Q: The target is an anti-sigma factor antagonist from Chloroflexota: MITLKHYPVSEKSAVVVMGGQLDADGCRQIELPLWEIIQQYPGSQLVIDLTYVNYLSSFAVGFLVEACGTVMQYGGKMSISNPQPHVYETLYLNGADMVIPIYESYKAALADGQYS

The starting antibody Fv, numbered sequentially along its heavy (HC) and light (LC) chains, is: VH: DVQLQESGPSLVKPSQTLSLTCSVTGDSVTREHWSWIRKFPGNRLEYMGYVRRDGGANYNPSLKSRISITRDTSKNQYYLDLNSVTTEDTATYYCANYKLEYWGQGTLVTVSA VL: DIVLTQSPATLSVTPGNSVSLSCRASQSVSFSLHWYQQKSHESPRLLIKATKFRSSGIPSRFSGSGSGTDFTLSINSVETEDFGMYFCQQMNSDQATFGGGTKLEIK

Predicted starting complex, target first:
Amino acid sequence: MITLKHYPVSEKSAVVVMGGQLDADGCRQIELPLWEIIQQYPGSQLVIDLTYVNYLSSFAVGFLVEACGTVMQYGGKMSISNPQPHVYETLYLNGADMVIPIYESYKAALADGQYS
Amino acid sequence: DVQLQESGPSLVKPSQTLSLTCSVTGDSVTREHWSWIRKFPGNRLEYMGYVRRDGGANYNPSLKSRISITRDTSKNQYYLDLNSVTTEDTATYYCANYKLEYWGQGTLVTVSA
Amino acid sequence: DIVLTQSPATLSVTPGNSVSLSCRASQSVSFSLHWYQQKSHESPRLLIKATKFRSSGIPSRFSGSGSGTDFTLSINSVETEDFGMYFCQQMNSDQATFGGGTKLEIK
């Protein structure tokens, strides 16, 4: 089961918490809701918190990279926080960390990224 | 910030083992996967393989019978050993991080009798 | 085994003109298509990562596009420092592969 929740932190930042198995099916289930969240925070920092994601497929890495591109098109920034070690390995092996910054916590991500 | 430098012989005889060292500064050899790549005459690049953060290795299947990639964490170095070389192994050899963002300067190794 | 086919093999251009370099993959590589520049006597330099994202310090005249199997590197208003070899590289699996390269040379 895939879950998606979001929590505003400021007028220009939010944390998006995903949970469950993020595979092709999971990505399809959250694609539209995620796009709606991105539109709620134009020009903002979005931290994708993966604390509760227990599986991430290679397809899902591409999904996150595409979402990062979309956030950037709206003038914002996307980062990832707190992936479990095996989820981090999938992100790393697929090269996602070349595009999407990855942090140990959402607080570290927020501290590093600010918009006026 | 991260720097890589290849070292080793520039001339190796056929049937011998080609052995190269990559010295890494600015990062720990245990924090990432580290790669070897070679460029043949005629500008063809070949990804050879990598040593993993856990110390194991993954190899290009075309080389798997002849290649070994290892590391020494106390020296912050990793190594390429390519067995039973022929003149077709003449190339410029590069070390790089897994993501191929940081490359060494390259070292030309000629295999000749 | 994913084969990357680059075309053309050689591209002659007068500085100031714009060019496009093609890379086609034998099967989908998703977003994991990267572009490198290599000048004579230098190591490869990462230009474009993940199809369209410029690496740090890369001029805005370089851009990437494409998806799946068909990818393009565009250089808008080529400068004399841009001449050299260009390689595409895929990382959709733990076995990276490179294209055969395109040589960009002065006309």

A: All structures and binding outcomes here are computed predictions, not laboratory measurements.

Q: What does HC E32→G / HC Y98→A / LC F31→L do?

A: HC E32 hydrogen-bonds to target Y92, HC Y98 lies against target Y92 and L93, and LC F31 covers target V61, G62, V65 and N94. Predicted affinity decreases sharply. No reliable binding arrangement emerges; shrinking these side chains together probably removes too much interface.

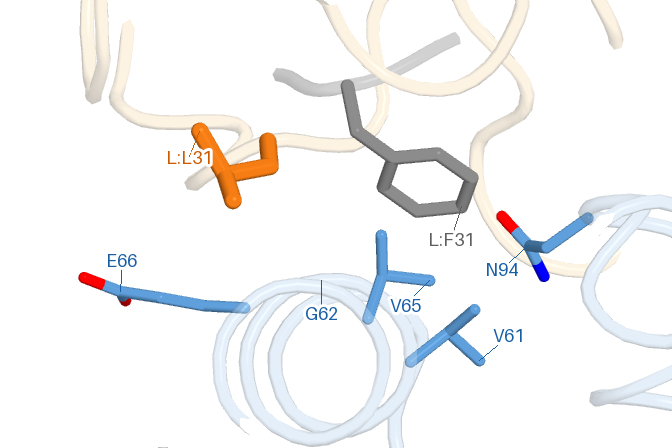
LC F31→L near target V61, G62, V65 and N94, with the old side chain gray, the new one orange and target residues blue. Dashes in these pictures mark polar contacts in a single prediction; the text goes by what most predictions agree on, which may be fewer bonds.

Q: And LC K52→S / LC Q95→P?

A: LC K52 grazes target E66, while LC Q95 has no stable contact. There is a large decrease in predicted affinity. The antibody cannot be placed with confidence, and such sparse original contacts do not explain why.

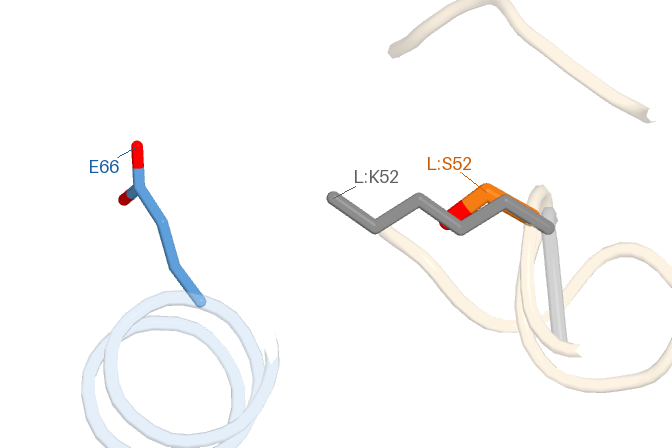
LC K52→S beside target E66.

Q: What about LC K49→G?

A: This framework lysine rests against target M98 and hydrogen-bonds to its backbone. Predicted affinity decreases steeply, leaving no dependable pose. Glycine has no side chain to make either contact, which suggests the lysine is an anchor.

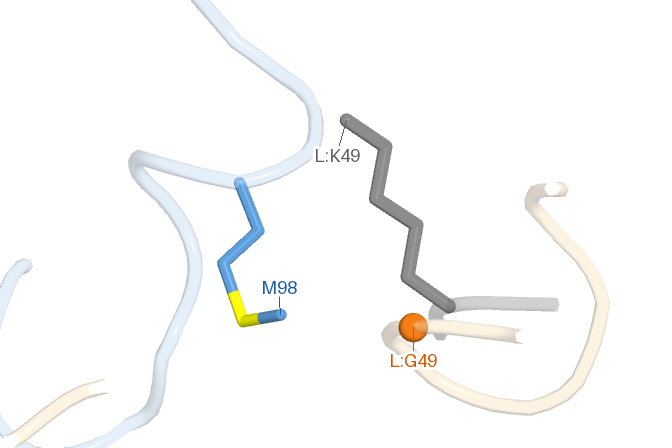
LC K49→G beside target M98.

Q: How does HC Y98→F / LC S32→I fare?

A: HC Y98 contacts target Y92 and L93, hydrogen-bonding to the latter's backbone, and LC S32 bonds to the backbone of target N94. Predicted affinity increases, so this design becomes the parent for further mutations.

Both hydrogen bonds go, but phenylalanine keeps the ring contacts and isoleucine reaches target V61 and V65. HC K99 gains contacts with target Y92 and G95, while LC F31 leaves target V61 and N94. Better nonpolar packing may be responsible, though neither mutation can be credited alone.

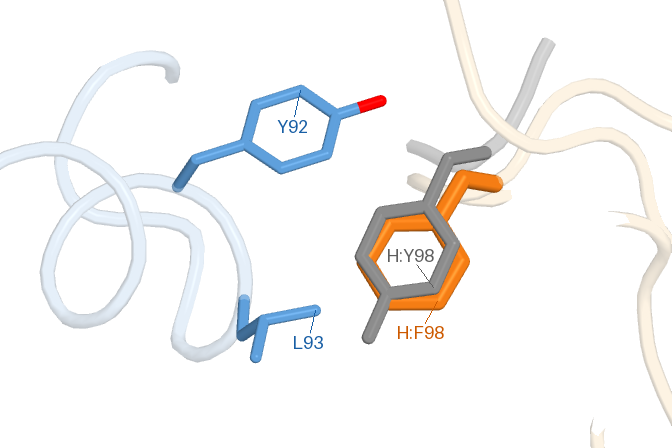
HC Y98→F with target Y92 and L93.

Q: What happens with HC E32→Q / HC F98→Y / LC K52→S?

A: In the parent, HC E32 touches target Y92, HC F98 touches target Y92 and L93, and LC K52 meets target G69. Predicted affinity decreases. Tyrosine regains its backbone bond but leaves target Y92, which the glutamine only brushes and HC K99 no longer hydrogen-bonds. Serine makes no lasting contact. A looser hold on target Y92 is a plausible cause.

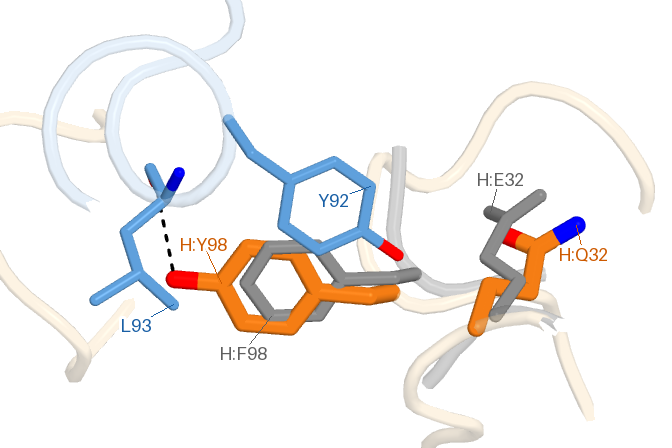
HC F98→Y / HC E32→Q with target Y92 and L93.

Q: And HC K99→L / LC I32→M?

A: HC K99 forms a salt bridge with target D97, bonds to the backbone of target Y92 and touches target G95 and M98. LC I32 sits against target V61 and V65. The pair decreases predicted affinity. Methionine adds target G62 and G95, but leucine keeps only target G95 and M98. Losing the lysine's polar bonds probably outweighs the added packing.

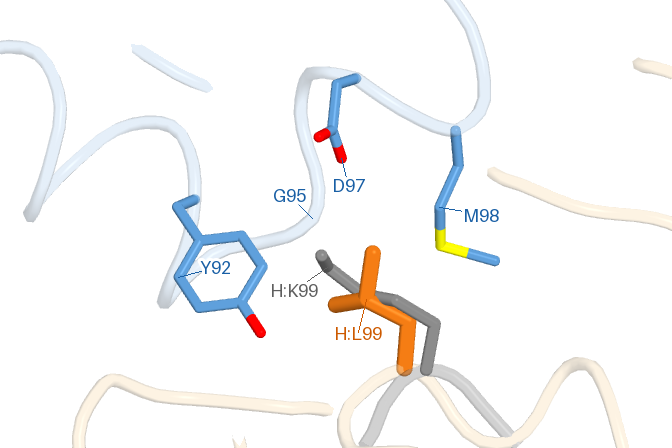
HC K99→L among target Y92, G95, D97 and M98.

Q: What comes of HC R53→S / LC S30→T / LC F31→H?

A: HC R53 pairs with the charge of target E89 and touches target Y92. LC S30 skims target S58 and G62, and LC F31 contacts target G62, V65 and E66. Predicted affinity is about unchanged, and the parent stays. Serine loses the arginine's contacts, threonine remains peripheral, and histidine gives up target V65. Those contacts may be dispensable, or the mutations may offset one another.

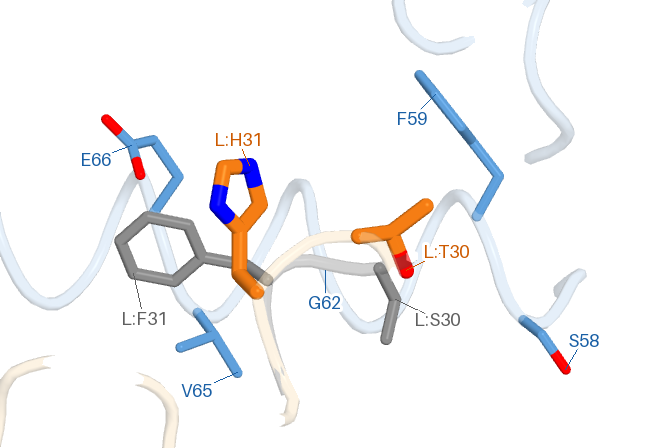
LC F31→H / LC S30→T near target S58, G62, V65 and E66.

Q: What does HC K99→H do?

A: The lysine spans target Y92, G95, D97 and M98. With histidine, predicted affinity increases, and the mutation is carried forward.

Histidine keeps the backbone bond to target Y92 and the contact with target M98, and trades the salt bridge to target D97 for a hydrogen bond and close packing. HC E32 also gains a hydrogen bond to target Y92, and LC I32 reaches target G62. A compact polar ring seems to fit here better than a flexible charged chain.

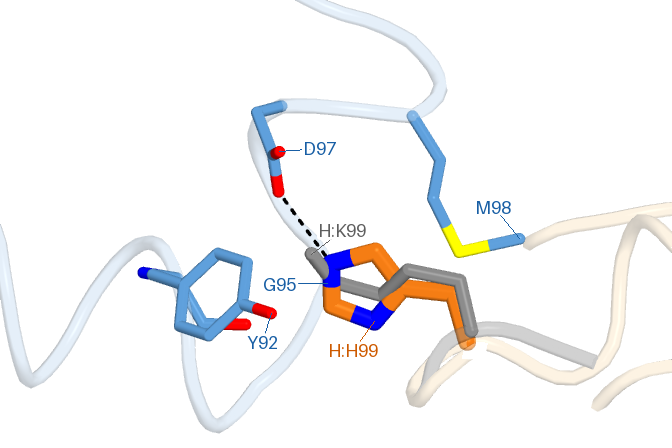
HC K99→H among target Y92, G95, D97 and M98.

Q: And HC H33→N?

A: HC H33 lies against target Y92 and hydrogen-bonds to it through backbone. Predicted affinity holds roughly steady, so histidine stays. Asparagine preserves both interactions, which likely explains the tolerance.

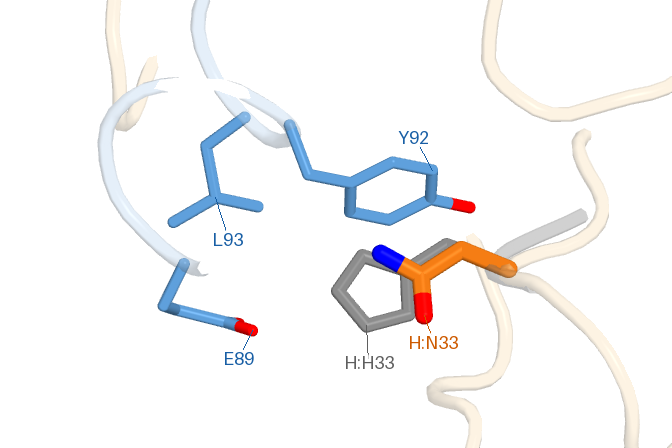
HC H33→N near target E89, Y92 and L93.

Q: How about HC F98→L / LC F53→Y?

A: HC F98 contacts target Y92 and L93, while LC F53 nestles among target V65, C68, G69, M72 and V99. This design's predicted affinity decreases. Leucine keeps both partners. Tyrosine retains target M72 and V99 but swaps its other packing for backbone hydrogen bonds to target V65 and G69. Burying a hydroxyl in this nonpolar patch may cost more than the bonds return, though leucine could also contribute.

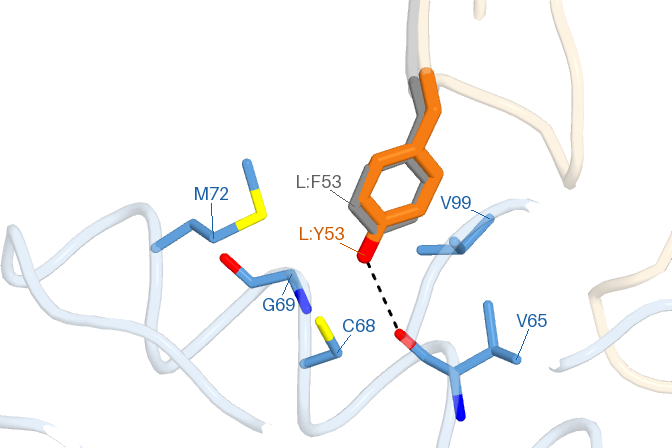
LC F53→Y among target V65, C68, G69, M72 and V99.

Q: What follows from HC E32→H / HC F98→Y / HC H99→Q?

A: All three touch target Y92; HC F98 also meets target L93, and HC H99 meets target D97 and M98. Predicted affinity decreases relative to the parent. Glutamine keeps its predecessor's hydrogen bonds and tyrosine adds one to the target L93 backbone, but HC positions 32 and 99 no longer sit snugly against target Y92. Hydrogen bonds apparently do not replace that fit.

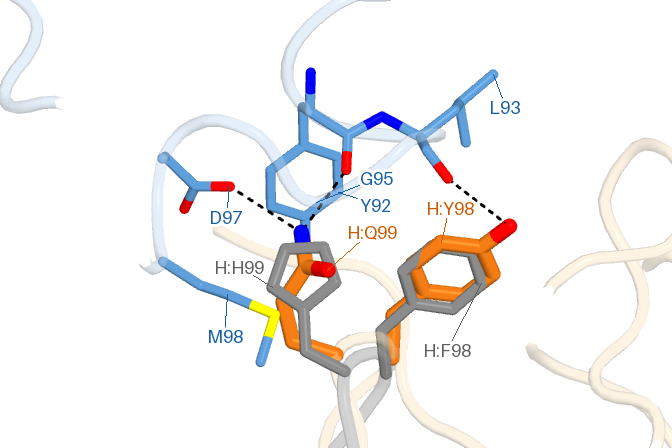
HC H99→Q / HC F98→Y with target Y92, L93, D97 and M98.

Q: And LC I32→Q / LC N92→S / LC Q95→P?

A: LC I32 touches target G62 and V65; the other two have no persistent contact. Predicted affinity increases, making this the new parent.

Glutamine rests against target N94 and hydrogen-bonds to it, while LC F31 regains target V61 and leaves target E66. Serine and proline stay unengaged. Pairing two amides is a plausible benefit, but the other mutations could help by reshaping their loop.

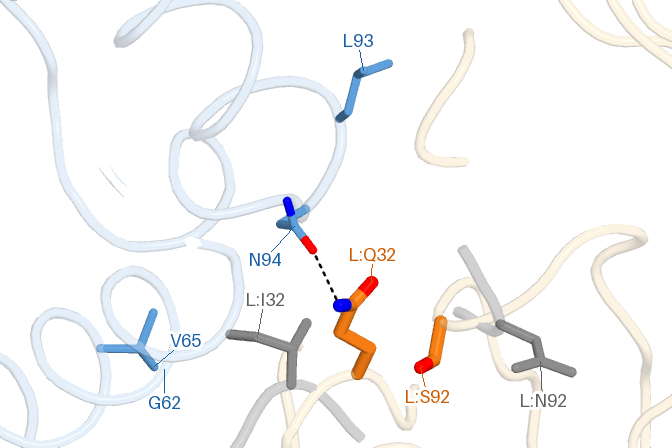
LC I32→Q / LC N92→S near target G62, V65, L93 and N94.

Q: What about LC F53→L?

A: The ring covers target V65, G69, M72 and V99. Replacing it decreases predicted affinity. Leucine reaches only target V99, and LC Q32 loses its bond to target N94. Being nonpolar seems insufficient without the ring's breadth.

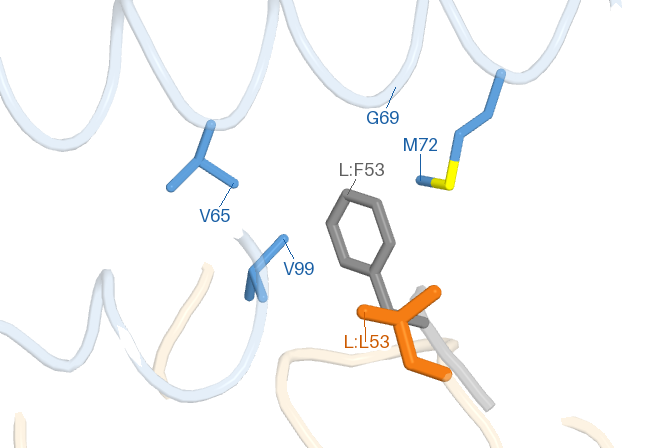
LC F53→L among target V65, G69, M72 and V99.

Q: How does HC R53→P fare?

A: The arginine forms a salt bridge with target E89. Predicted affinity decreases, and proline makes no stable contact. Since the earlier serine design lost the same bridge with little effect, proline's constraint on the loop backbone may be the greater problem.

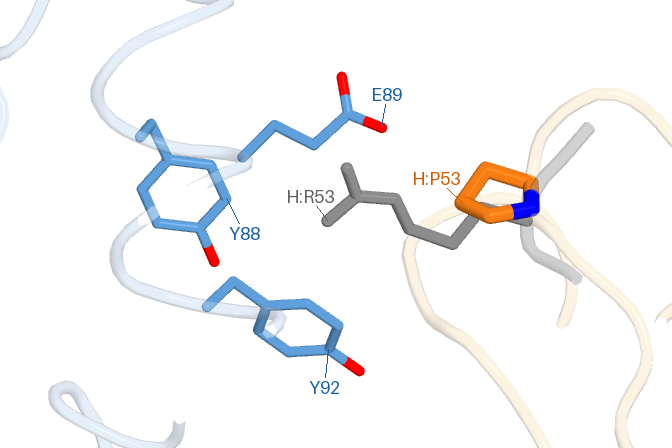
HC R53→P near target Y88, E89 and Y92.

Q: And LC K52→S / LC F53→Y?

A: LC K52 now forms a salt bridge with target E66, and LC F53 covers target V65, G69, M72 and V99. The result is a decrease in predicted affinity. The bridge disappears, and tyrosine again exchanges packing for backbone bonds to target V65 and G69. Either change could be responsible.

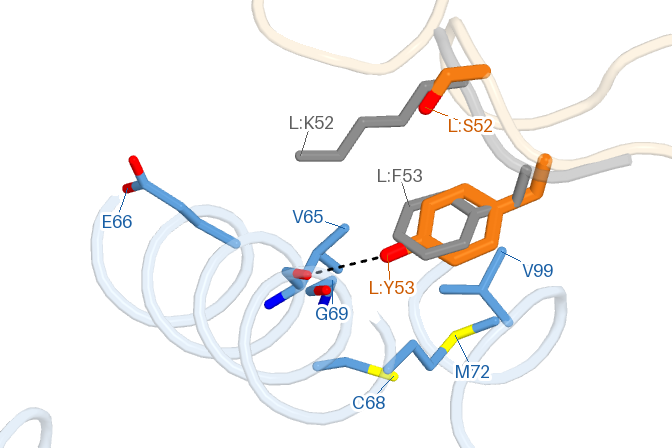
LC F53→Y / LC K52→S near target V65, E66, G69, M72 and V99.

Q: Which design is best overall?

A: The one carrying HC Y98→F / HC K99→H / LC S32→Q / LC N92→S / LC Q95→P. Its predicted affinity is far above that of the start, and its interface is confidently modelled. Its sequence is: VH: DVQLQESGPSLVKPSQTLSLTCSVTGDSVTREHWSWIRKFPGNRLEYMGYVRRDGGANYNPSLKSRISITRDTSKNQYYLDLNSVTTEDTATYYCANFHLEYWGQGTLVTVSA VL: DIVLTQSPATLSVTPGNSVSLSCRASQSVSFQLHWYQQKSHESPRLLIKATKFRSSGIPSRFSGSGSGTDFTLSINSVETEDFGMYFCQQMSSDPATFGGGTKLEIK

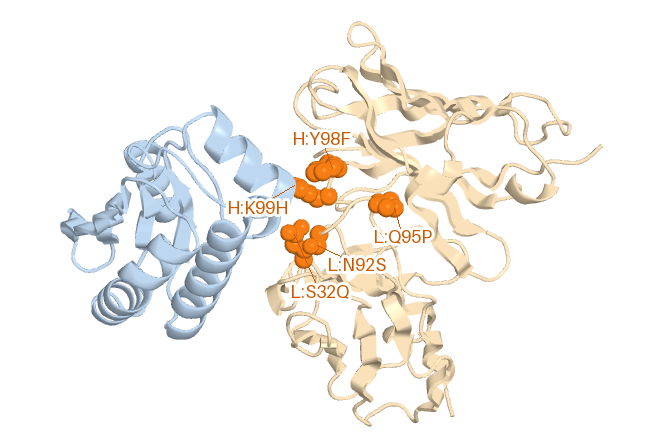
The whole final complex, with the target pale blue, the binder pale orange and side chains that differ from the start as orange spheres.

Q: What does this target want from a binder?

A: The predictions favor close packing around target Y92, L93 and M98, with phenylalanine at HC 98 and a histidine at HC 99 that also hydrogen-bonds to target D97. They favor lysine at LC 49 for the backbone of target M98, and phenylalanine at LC 53 for the nonpolar patch of target V65, G69, M72 and V99. Glutamine at LC 32 facing target N94, lysine at LC 52 near target E66 and glutamate at HC 32 beside target Y92 also appear useful, although, like HC F98, they are judged only in combinations.

HC 33 tolerates asparagine. The predictions argue against glycine at LC 49, leucine at LC 53 and proline at HC 53, and, less directly, against leucine or glutamine at HC 99 and an added hydroxyl at HC 98 or LC 53.